Mutational analysis of an antibody Fv against a bacterial PE family protein

The target was a bacterial PE family protein, or possibly one domain of it, with the sequence: MFKIEGLEELQQELEEASNAMKGLDGTLGTVSFNPSDPASIEAAIAEFNRLIDERLGMYARNTLVAPLVDQMKEQYRAAILEQAAGARLKGDNG

The starting Fv, numbered sequentially along each of its VH and VL chains, was: VH: QVQLVQSGAEVKKPGESLKISCKGSGYTFTDYWIGWVRQKPGKGLEWVGIIYPEGSQTRYSPSFQGLVTFSADKSSSTAYLQWSSLQASDTAIYYCARPLSRFFPGALAVWGQGTTVTVSS VL: QSVLTQPPSASGTPGQRVTISCSGGSSNIVVLLINWYQQLPATAPKLLIYNDDKRPSGVSDRFSGSKSGTSASLAISGLQSVDEADYFCAAGAFGVPYVLFGGGTKLTVL

The two are predicted to dock like this:
Amino acid sequence: MFKIEGLEELQQELEEASNAMKGLDGTLGTVSFNPSDPASIEAAIAEFNRLIDERLGMYARNTLVAPLVDQMKEQYRAAILEQAAGARLKGDNG
Amino acid sequence: QVQLVQSGAEVKKPGESLKISCKGSGYTFTDYWIGWVRQKPGKGLEWVGIIYPEGSQTRYSPSFQGLVTFSADKSSSTAYLQWSSLQASDTAIYYCARPLSRFFPGALAVWGQGTTVTVSS
Amino acid sequence: QSVLTQPPSASGTPGQRVTISCSGGSSNIVVLLINWYQQLPATAPKLLIYNDDKRPSGVSDRFSGSKSGTSASLAISGLQSVDEADYFCAAGAFGVPYVLFGGGTKLTVL
Repeated sequence: MFKIEGLEELQQELEEASNAMKGLDGTLGTVSFNPSDPASIEAAIAEFNRLIDERLGMYARNTLVAPLVDQMKEQYRAAILEQAAGARLKGDNG
Repeated sequence: QVQLVQSGAEVKKPGESLKISCKGSGYTFTDYWIGWVRQKPGKGLEWVGIIYPEGSQTRYSPSFQGLVTFSADKSSSTAYLQWSSLQASDTAIYYCARPLSRFFPGALAVWGQGTTVTVSS
Repeated sequence: QSVLTQPPSASGTPGQRVTISCSGGSSNIVVLLINWYQQLPATAPKLLIYNDDKRPSGVSDRFSGSKSGTSASLAISGLQSVDEADYFCAAGAFGVPYVLFGGGTKLTVL
């Protein structure tokens, strides 16, 4: 397919989406939690959900960002749980 | 170790349907996107699209929207790429690839060996 | 056509440093994450550089990536005959499941 509008429009949407996602790549490191405390883990998940809603709400019109909200929440949740499990199992071996 | 193993080479005629597979192992299949990349003979890489197996969330390149369909079977840890009606211009190697991390789905770190699809009358 | 432009070919002799460019044209690719892939003859691509300048485990430090406002570059120092391959840049973004590939550069080691 040689429709320039298809790929150029995708690139433009991707640039805007990248600006929308800017900062979320560091957000995991700014929310502290105790890997051995389930309540602390759930609080961290809830805080990330709020940050995602706050950051991405202003980009709801972007076709790449709008469908990602729930997936980002799930991906952060999974990463937090994996990080917590790894810290408990590998506390003496990194 | 993380591996993606693709189904074998296919020789087809125009108008035939085809479904090729990509089986993931060594990781939690539902935690990562699986991307599909086409390479026509002697040409570069083209992003076909991507699927997140949990919930079967799909994203297609504008160049492939409506031409192919992605699916995934969580119980067998297998992603699929399919055509309802092949054309000669679909002749290519098709790769599946898994991102390096859940947060960078565009950084494709683990690649299948490729499936060669030949469409000729 | 690719919206990321790479020179179709590049060459160098063993021991030299070679750079391969990736340009977004009028697009400001500074906001995108640039990845680089190496494809040796008859093999699947290999992730060489991700997120502009990071190397996956097992990738030689002879390979480095950089990005400025309108372009990105892959540098290969201490060029070796085994570096003869196709090199592709690609653009993505944190968390966004979309990829734009460059057209590729065939590197010949003379």

All structures and effects reported here were predicted by a structural model, and none was verified by experiment.

The first variant carried VL V31L, in CDR-L1. VL Val31 rested against target Glu15 and formed a backbone hydrogen bond with Ser18. The variant scored far below the starting design, which remained the incumbent. No reliable binding pose emerged, but the longer leucine may have crowded the target helix where the loop approached closely enough for that bond.

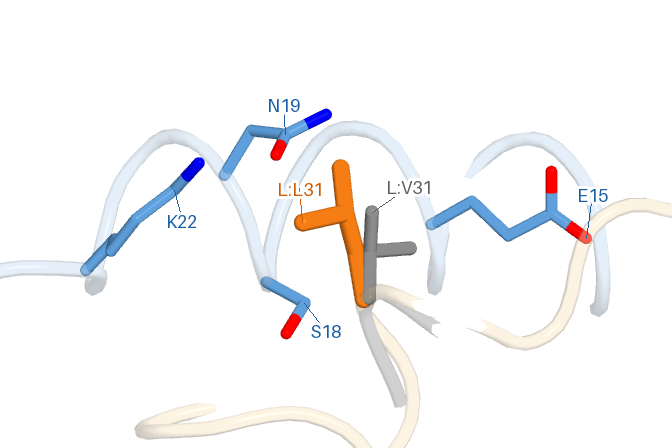
VL V31L is superimposed on the starting pose near target Glu15, Ser18, Asn19 and Lys22, with the old side chain in gray, the new one in orange and target residues in blue. Throughout, dashed lines are the polar contacts of just the one model drawn; the description keeps to bonds found in a majority of the models.

VL F94Q replaced a CDR-L3 phenylalanine that lay against target Met21, Leu24 and Asp25. The mutation was predicted to destabilize the complex, and the placement of the Fv became uncertain. A flexible, polar glutamine was probably a poor substitute for an aromatic ring that covered the nonpolar methionine and leucine.

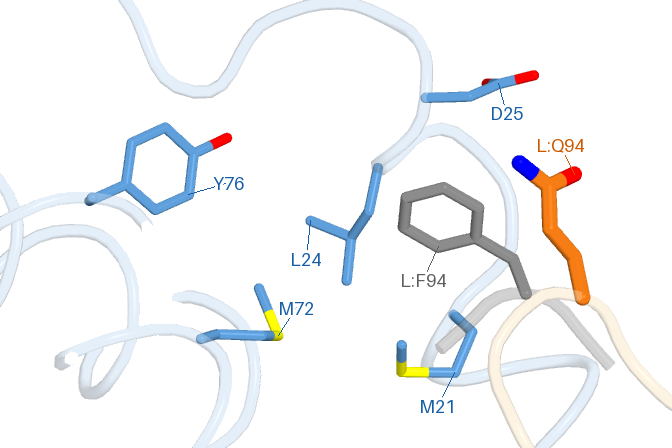
VL F94Q is shown with target Met21, Leu24, Asp25, Met72 and Tyr76.

VL V31S put a small, polar side chain in place of the valine beside target Glu15 and Ser18. This variant scored above the starting design and became the incumbent. VL Ser31 kept the backbone hydrogen bond to Ser18 but gave up the packing against Glu15, and VL Val96 lost touch with target Met21. The contacts alone therefore did not explain the gain. Together with the leucine result, it suggested that a small residue fitted best here, and a hydroxyl may also have suited the polar surroundings.

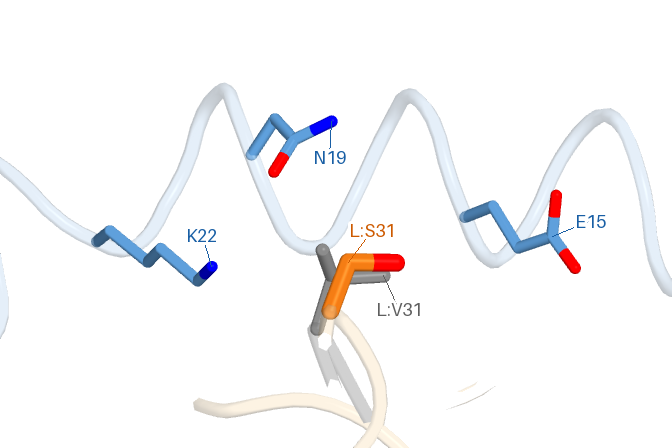
VL V31S is shown with target Glu15, Asn19 and Lys22.

The next variant combined VH Y52F, VH R102P and VL I29G. VH Tyr52, in CDR-H2, contacted target Gln71; VH Arg102, in CDR-H3, formed a salt bridge with target Glu82; and VL Ile29, in CDR-L1, only grazed target Gln11. The combination was predicted to destabilize the complex severely and yielded no dependable pose. Proline could not have kept the salt bridge, and both proline and glycine may have altered loop shape, although the individual effects could not be separated.

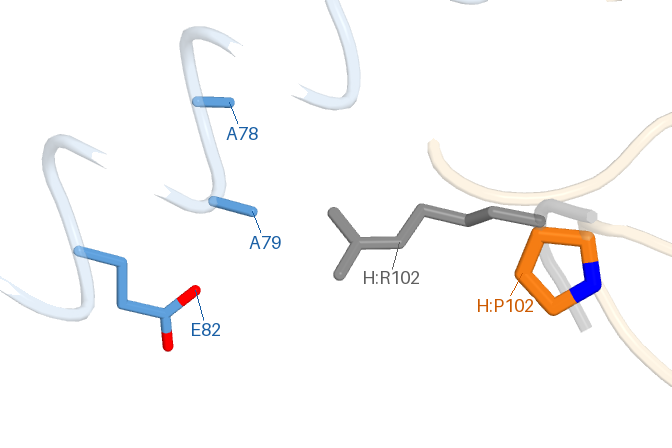
VH R102P is shown with target Ala78, Ala79 and Glu82.

VL S27Q, G92D and L100Y were then introduced together. VL Ser27, in CDR-L1, was hydrogen-bonded to target Gln11 and Glu15. In CDR-L3, VL Gly92 lay at the edge of contact with target Leu14, and VL Leu100 nestled against target Leu10, Gln11 and Leu14. The variant scored far below the incumbent and could not be placed with confidence. Each mutation added bulk near the same helix, and the aspartate brought a charge toward a leucine; any of these changes could have contributed.

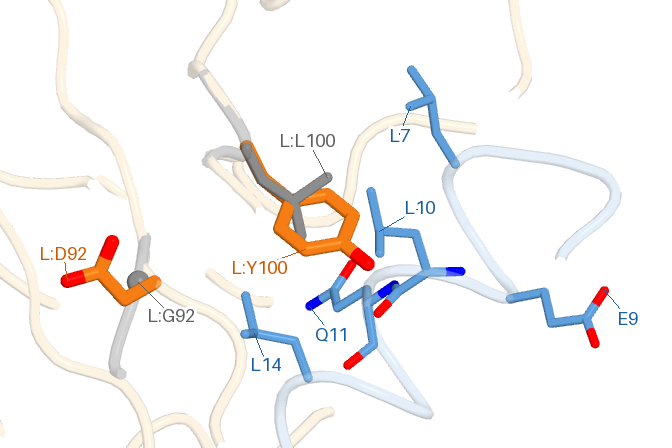
VL L100Y and G92D are superimposed on the incumbent's pose near target Leu7, Leu10, Gln11 and Leu14.

Another variant joined VH R102F with VL Y98N and L100A. VH Arg102 paired with target Glu82, VL Tyr98 in CDR-L3 touched target Leu10 and Leu64, and VL Leu100 met target Leu10, Gln11 and Leu14. A large destabilization was predicted, and the binding geometry was unresolved. Removing the positive charge while stripping nonpolar surface from CDR-L3 plausibly weakened separate parts of the interface at once.

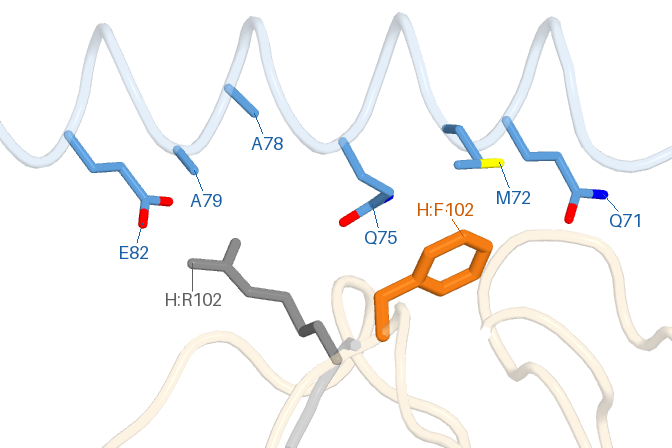
VH R102F is shown with target Gln75, Ala78, Ala79 and Glu82.

VL V30I, S31V and V99A were tested as a set. VL Val30 brushed target Lys22, VL Ser31 held the backbone hydrogen bond to target Ser18, and VL Val99, in CDR-L3, had no persistent target contact. The set scored far below the incumbent, with no well-defined pose. Restoring valine at VL position 31 undid the earlier favorable mutation and probably explained part of the drop. The other mutations may have disturbed the shapes of their loops.

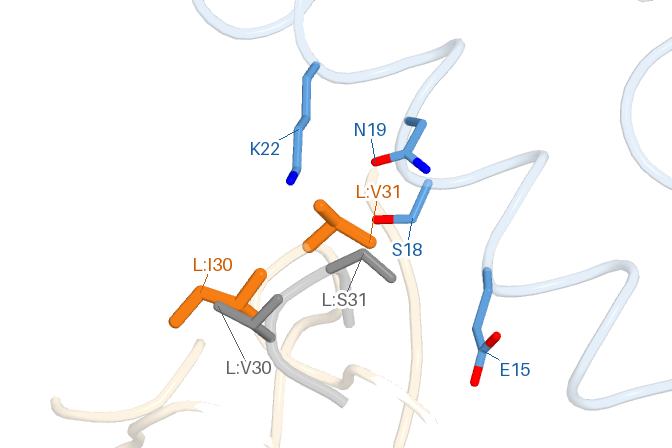
VL S31V and V30I are superimposed on the incumbent's pose near target Glu15, Ser18, Asn19 and Lys22.

VL Y98L exchanged the tyrosine that touched target Leu10 and Leu64 for a smaller aliphatic residue. It was predicted to destabilize the complex. VL Leu98 retained Leu10 but contacted Leu14 instead of Leu64, while VH Arg59 picked up a contact with Leu64. The tyrosine ring appeared better able to span these separate segments of the target, so hydrophobicity alone was probably insufficient.

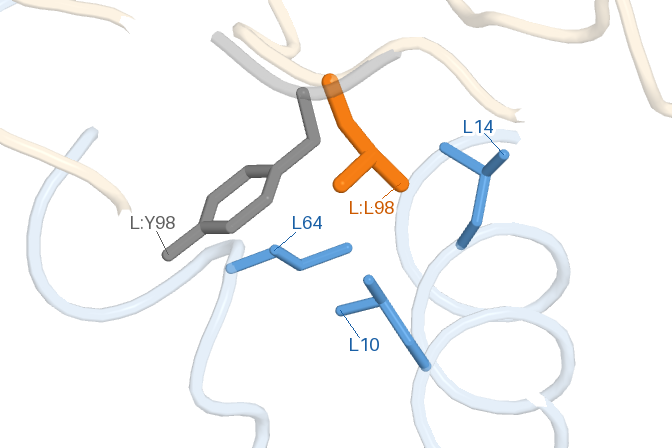
VL Y98L is shown with target Leu10, Leu14 and Leu64.

VL S27N altered the serine that formed hydrogen bonds with target Gln11 and Glu15. The variant scored about level with the incumbent and was not carried forward. VL Asn27 kept a hydrogen bond to Gln11 and also packed against it, but lost the bond to Glu15. Elsewhere, VH Tyr52 came into contact with target Gln75. These gains and losses may have roughly cancelled.

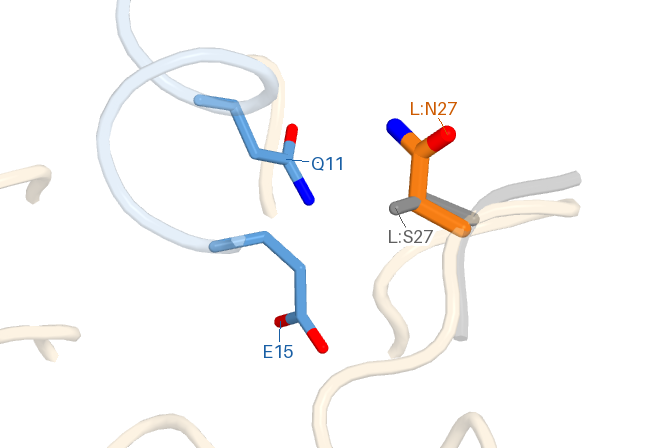
VL S27N is shown with target Gln11 and Glu15.

VL L100Y was next examined alone, replacing the leucine that met target Leu10, Gln11 and Leu14. It scored far below the incumbent, and no trustworthy pose was obtained. The rigid, hydroxyl-tipped ring was probably too large or too polar for the site. This mutation could thus have accounted for the drop in the earlier variant containing it, although that did not show VL S27Q or G92D to be harmless.

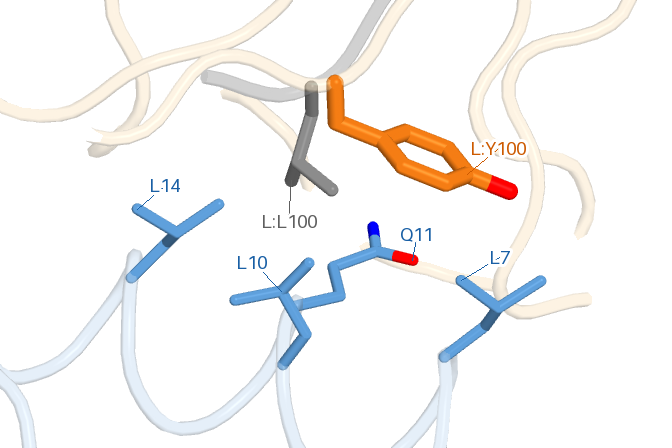
VL L100Y is shown with target Leu7, Leu10, Gln11 and Leu14.

VL L100N replaced the same leucine, facing target Leu10, Gln11 and Leu14, with an amide of similar shape. The mutation was predicted to destabilize the complex greatly and left the orientation of the Fv in doubt. Because asparagine added no bulk, the likelier cause was a polar group placed against leucines that offered it no side-chain hydrogen bonds.

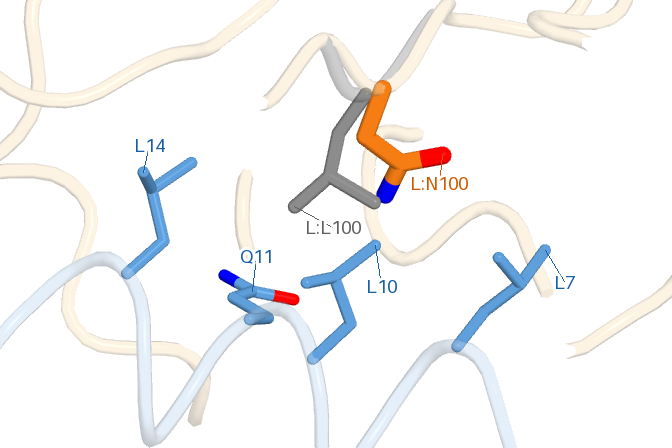
VL L100N is superimposed on the incumbent's pose near target Leu7, Leu10, Gln11 and Leu14.

The following variant carried VH F103K with VL A93V and F94I. VH Phe103, in CDR-H3, lay against target Gln75 and Tyr76. In CDR-L3, VL Ala93 touched target Ser18, and VL Phe94 covered target Met21, Leu24 and Asp25. The variant scored far below the incumbent and had no reliable pose. Loss of the aromatic rings was a plausible cause, in keeping with VL F94Q, but crowding by the valine could not be excluded.

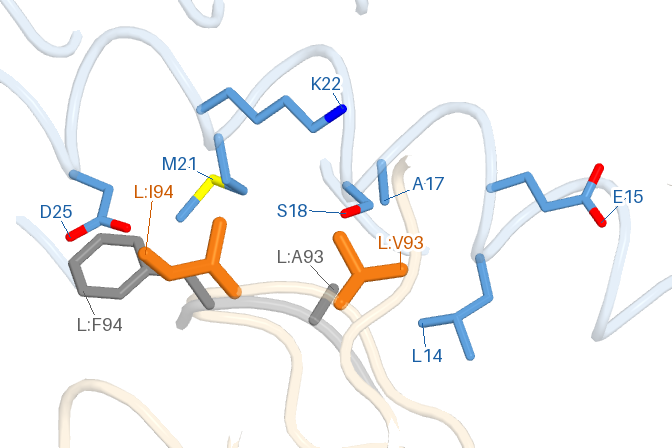
VL F94I and A93V are superimposed on the incumbent's pose near target Ser18, Met21, Lys22 and Asp25.

VH F103V was combined with VL S31W and Y98W. These mutations affected the phenylalanine beside target Gln75 and Tyr76, the serine bonded to target Ser18, and the tyrosine spanning target Leu10 and Leu64, respectively. The complex was predicted to be much less stable, and its arrangement was uncertain. Tryptophan ran against the apparent preference for a small residue at VL position 31, though none of the mutations was tested alone.

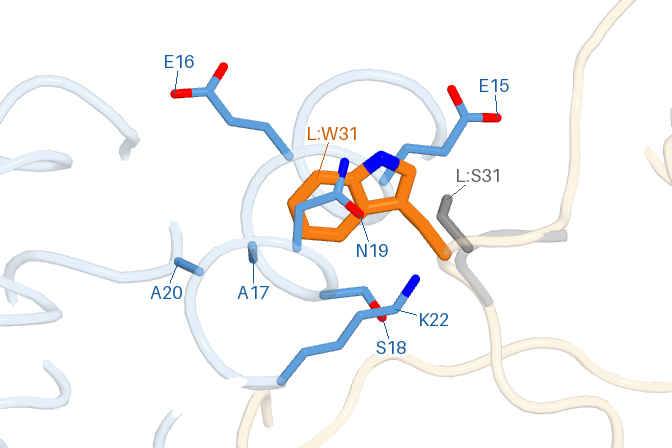
VL S31W is superimposed on the incumbent's pose near target Glu15, Ser18, Asn19 and Lys22.

VL L100Q placed a longer, more flexible amide where leucine contacted target Leu10, Gln11 and Leu14. It scored far below the incumbent, without a convincing pose. Tyrosine, asparagine and glutamine differed in size but each introduced a polar group, which suggested that this stretch of helix favored a nonpolar partner with the shape of leucine.

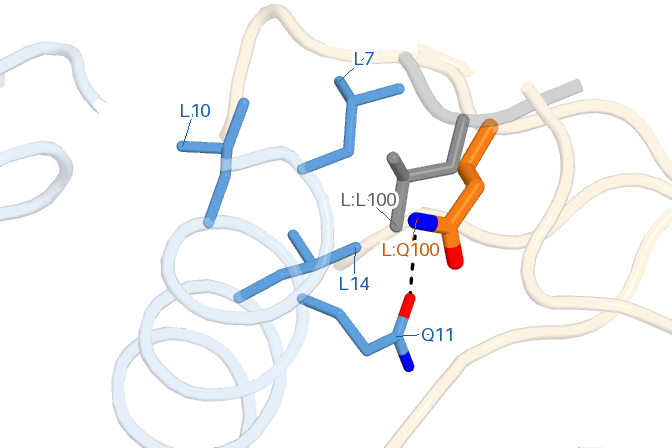
VL L100Q is shown with target Leu7, Leu10, Gln11 and Leu14.

VL G95F added an aromatic side chain to CDR-L3, where glycine made only marginal contact with target Met21, Leu68 and Met72. The mutation was predicted to stabilize the complex, and the variant became the incumbent. VL Phe95 packed against those residues and also against target Gln71 and Gln75. VH Tyr52 gained a hydrogen bond to Gln75 and VL Val96 regained Met21, whereas VH Trp33 lost contact with Gln71 and VH Phe103 with Gln75. The ring probably filled a largely nonpolar space between target helices, outweighing those losses.

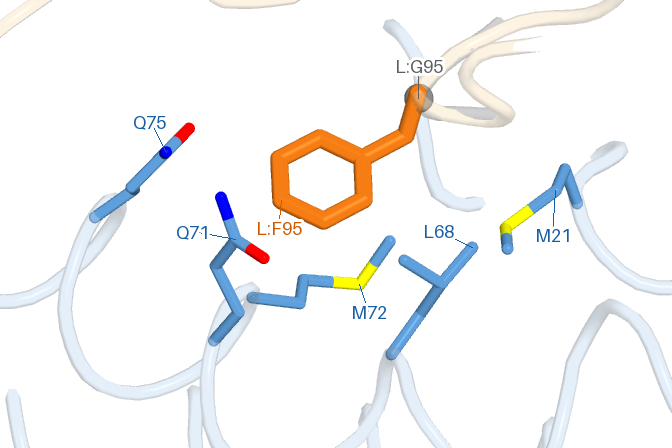
VL G95F is shown with target Met21, Leu68, Gln71, Met72 and Gln75.

VH E54D, VH A107S and VL F94Y were introduced on that background. Neither VH Glu54, in CDR-H2, nor VH Ala107, in CDR-H3, contacted the target consistently, while VL Phe94 lay against target Met21, Leu24 and Asp25. The variant scored above the incumbent and replaced it. VL Tyr94 preserved the ring's contacts and added a hydrogen bond to target Tyr76, although VH Tyr52 no longer touched target Gln71. The new bond was the most evident explanation, but indirect contributions from the VH mutations could not be ruled out.

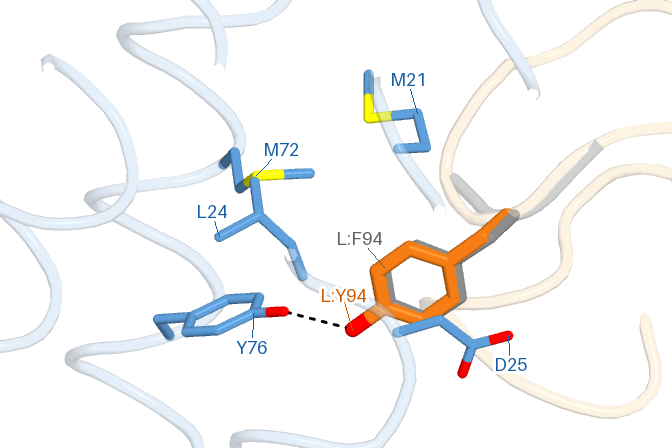
VL F94Y is shown with target Met21, Leu24, Asp25, Met72 and Tyr76.

This variant was the best overall, scoring far above the starting design with a confidently predicted interface. It carried VH E54D and A107S together with VL V31S, F94Y and G95F, and its sequence was: VH: QVQLVQSGAEVKKPGESLKISCKGSGYTFTDYWIGWVRQKPGKGLEWVGIIYPDGSQTRYSPSFQGLVTFSADKSSSTAYLQWSSLQASDTAIYYCARPLSRFFPGSLAVWGQGTTVTVSS VL: QSVLTQPPSASGTPGQRVTISCSGGSSNIVSLLINWYQQLPATAPKLLIYNDDKRPSGVSDRFSGSKSGTSASLAISGLQSVDEADYFCAAGAYFVPYVLFGGGTKLTVL

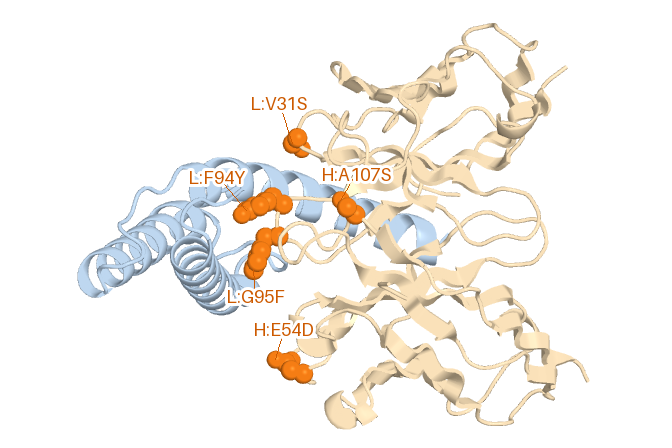
The final complex is shown with the target in pale blue, the Fv in pale orange and side chains that differ from the start as orange spheres.

Taken together, the predictions favored a binder that covered the target's helical leucines and methionines with a largely hydrophobic CDR-L3. They favored leucine at VL position 100, against target Leu10 and Leu14, and tyrosine over leucine at VL position 98, between target Leu10 and Leu64. Phenylalanine was preferred to glycine at VL position 95, among target Met21, Leu68 and Met72. An aromatic ring suited VL position 94, where tyrosine could also bond to target Tyr76. Along the polar side of the helix, CDR-L1 was best served by small residues: serine at VL position 31, and serine or asparagine at VL position 27.

In the final model, VH contributed the hydrogen bond from VH Tyr52 to target Gln75, the salt bridge from VH Arg102 to target Glu82, and the packing of VH Phe103 against target Leu28, Tyr76 and Ala79. These positions were mutated only in combinations, so the case for keeping each was less direct. The predictions argued most clearly against polar replacements for VL Leu100, added bulk at VL position 31, and removal of the rings at VL positions 94 and 98.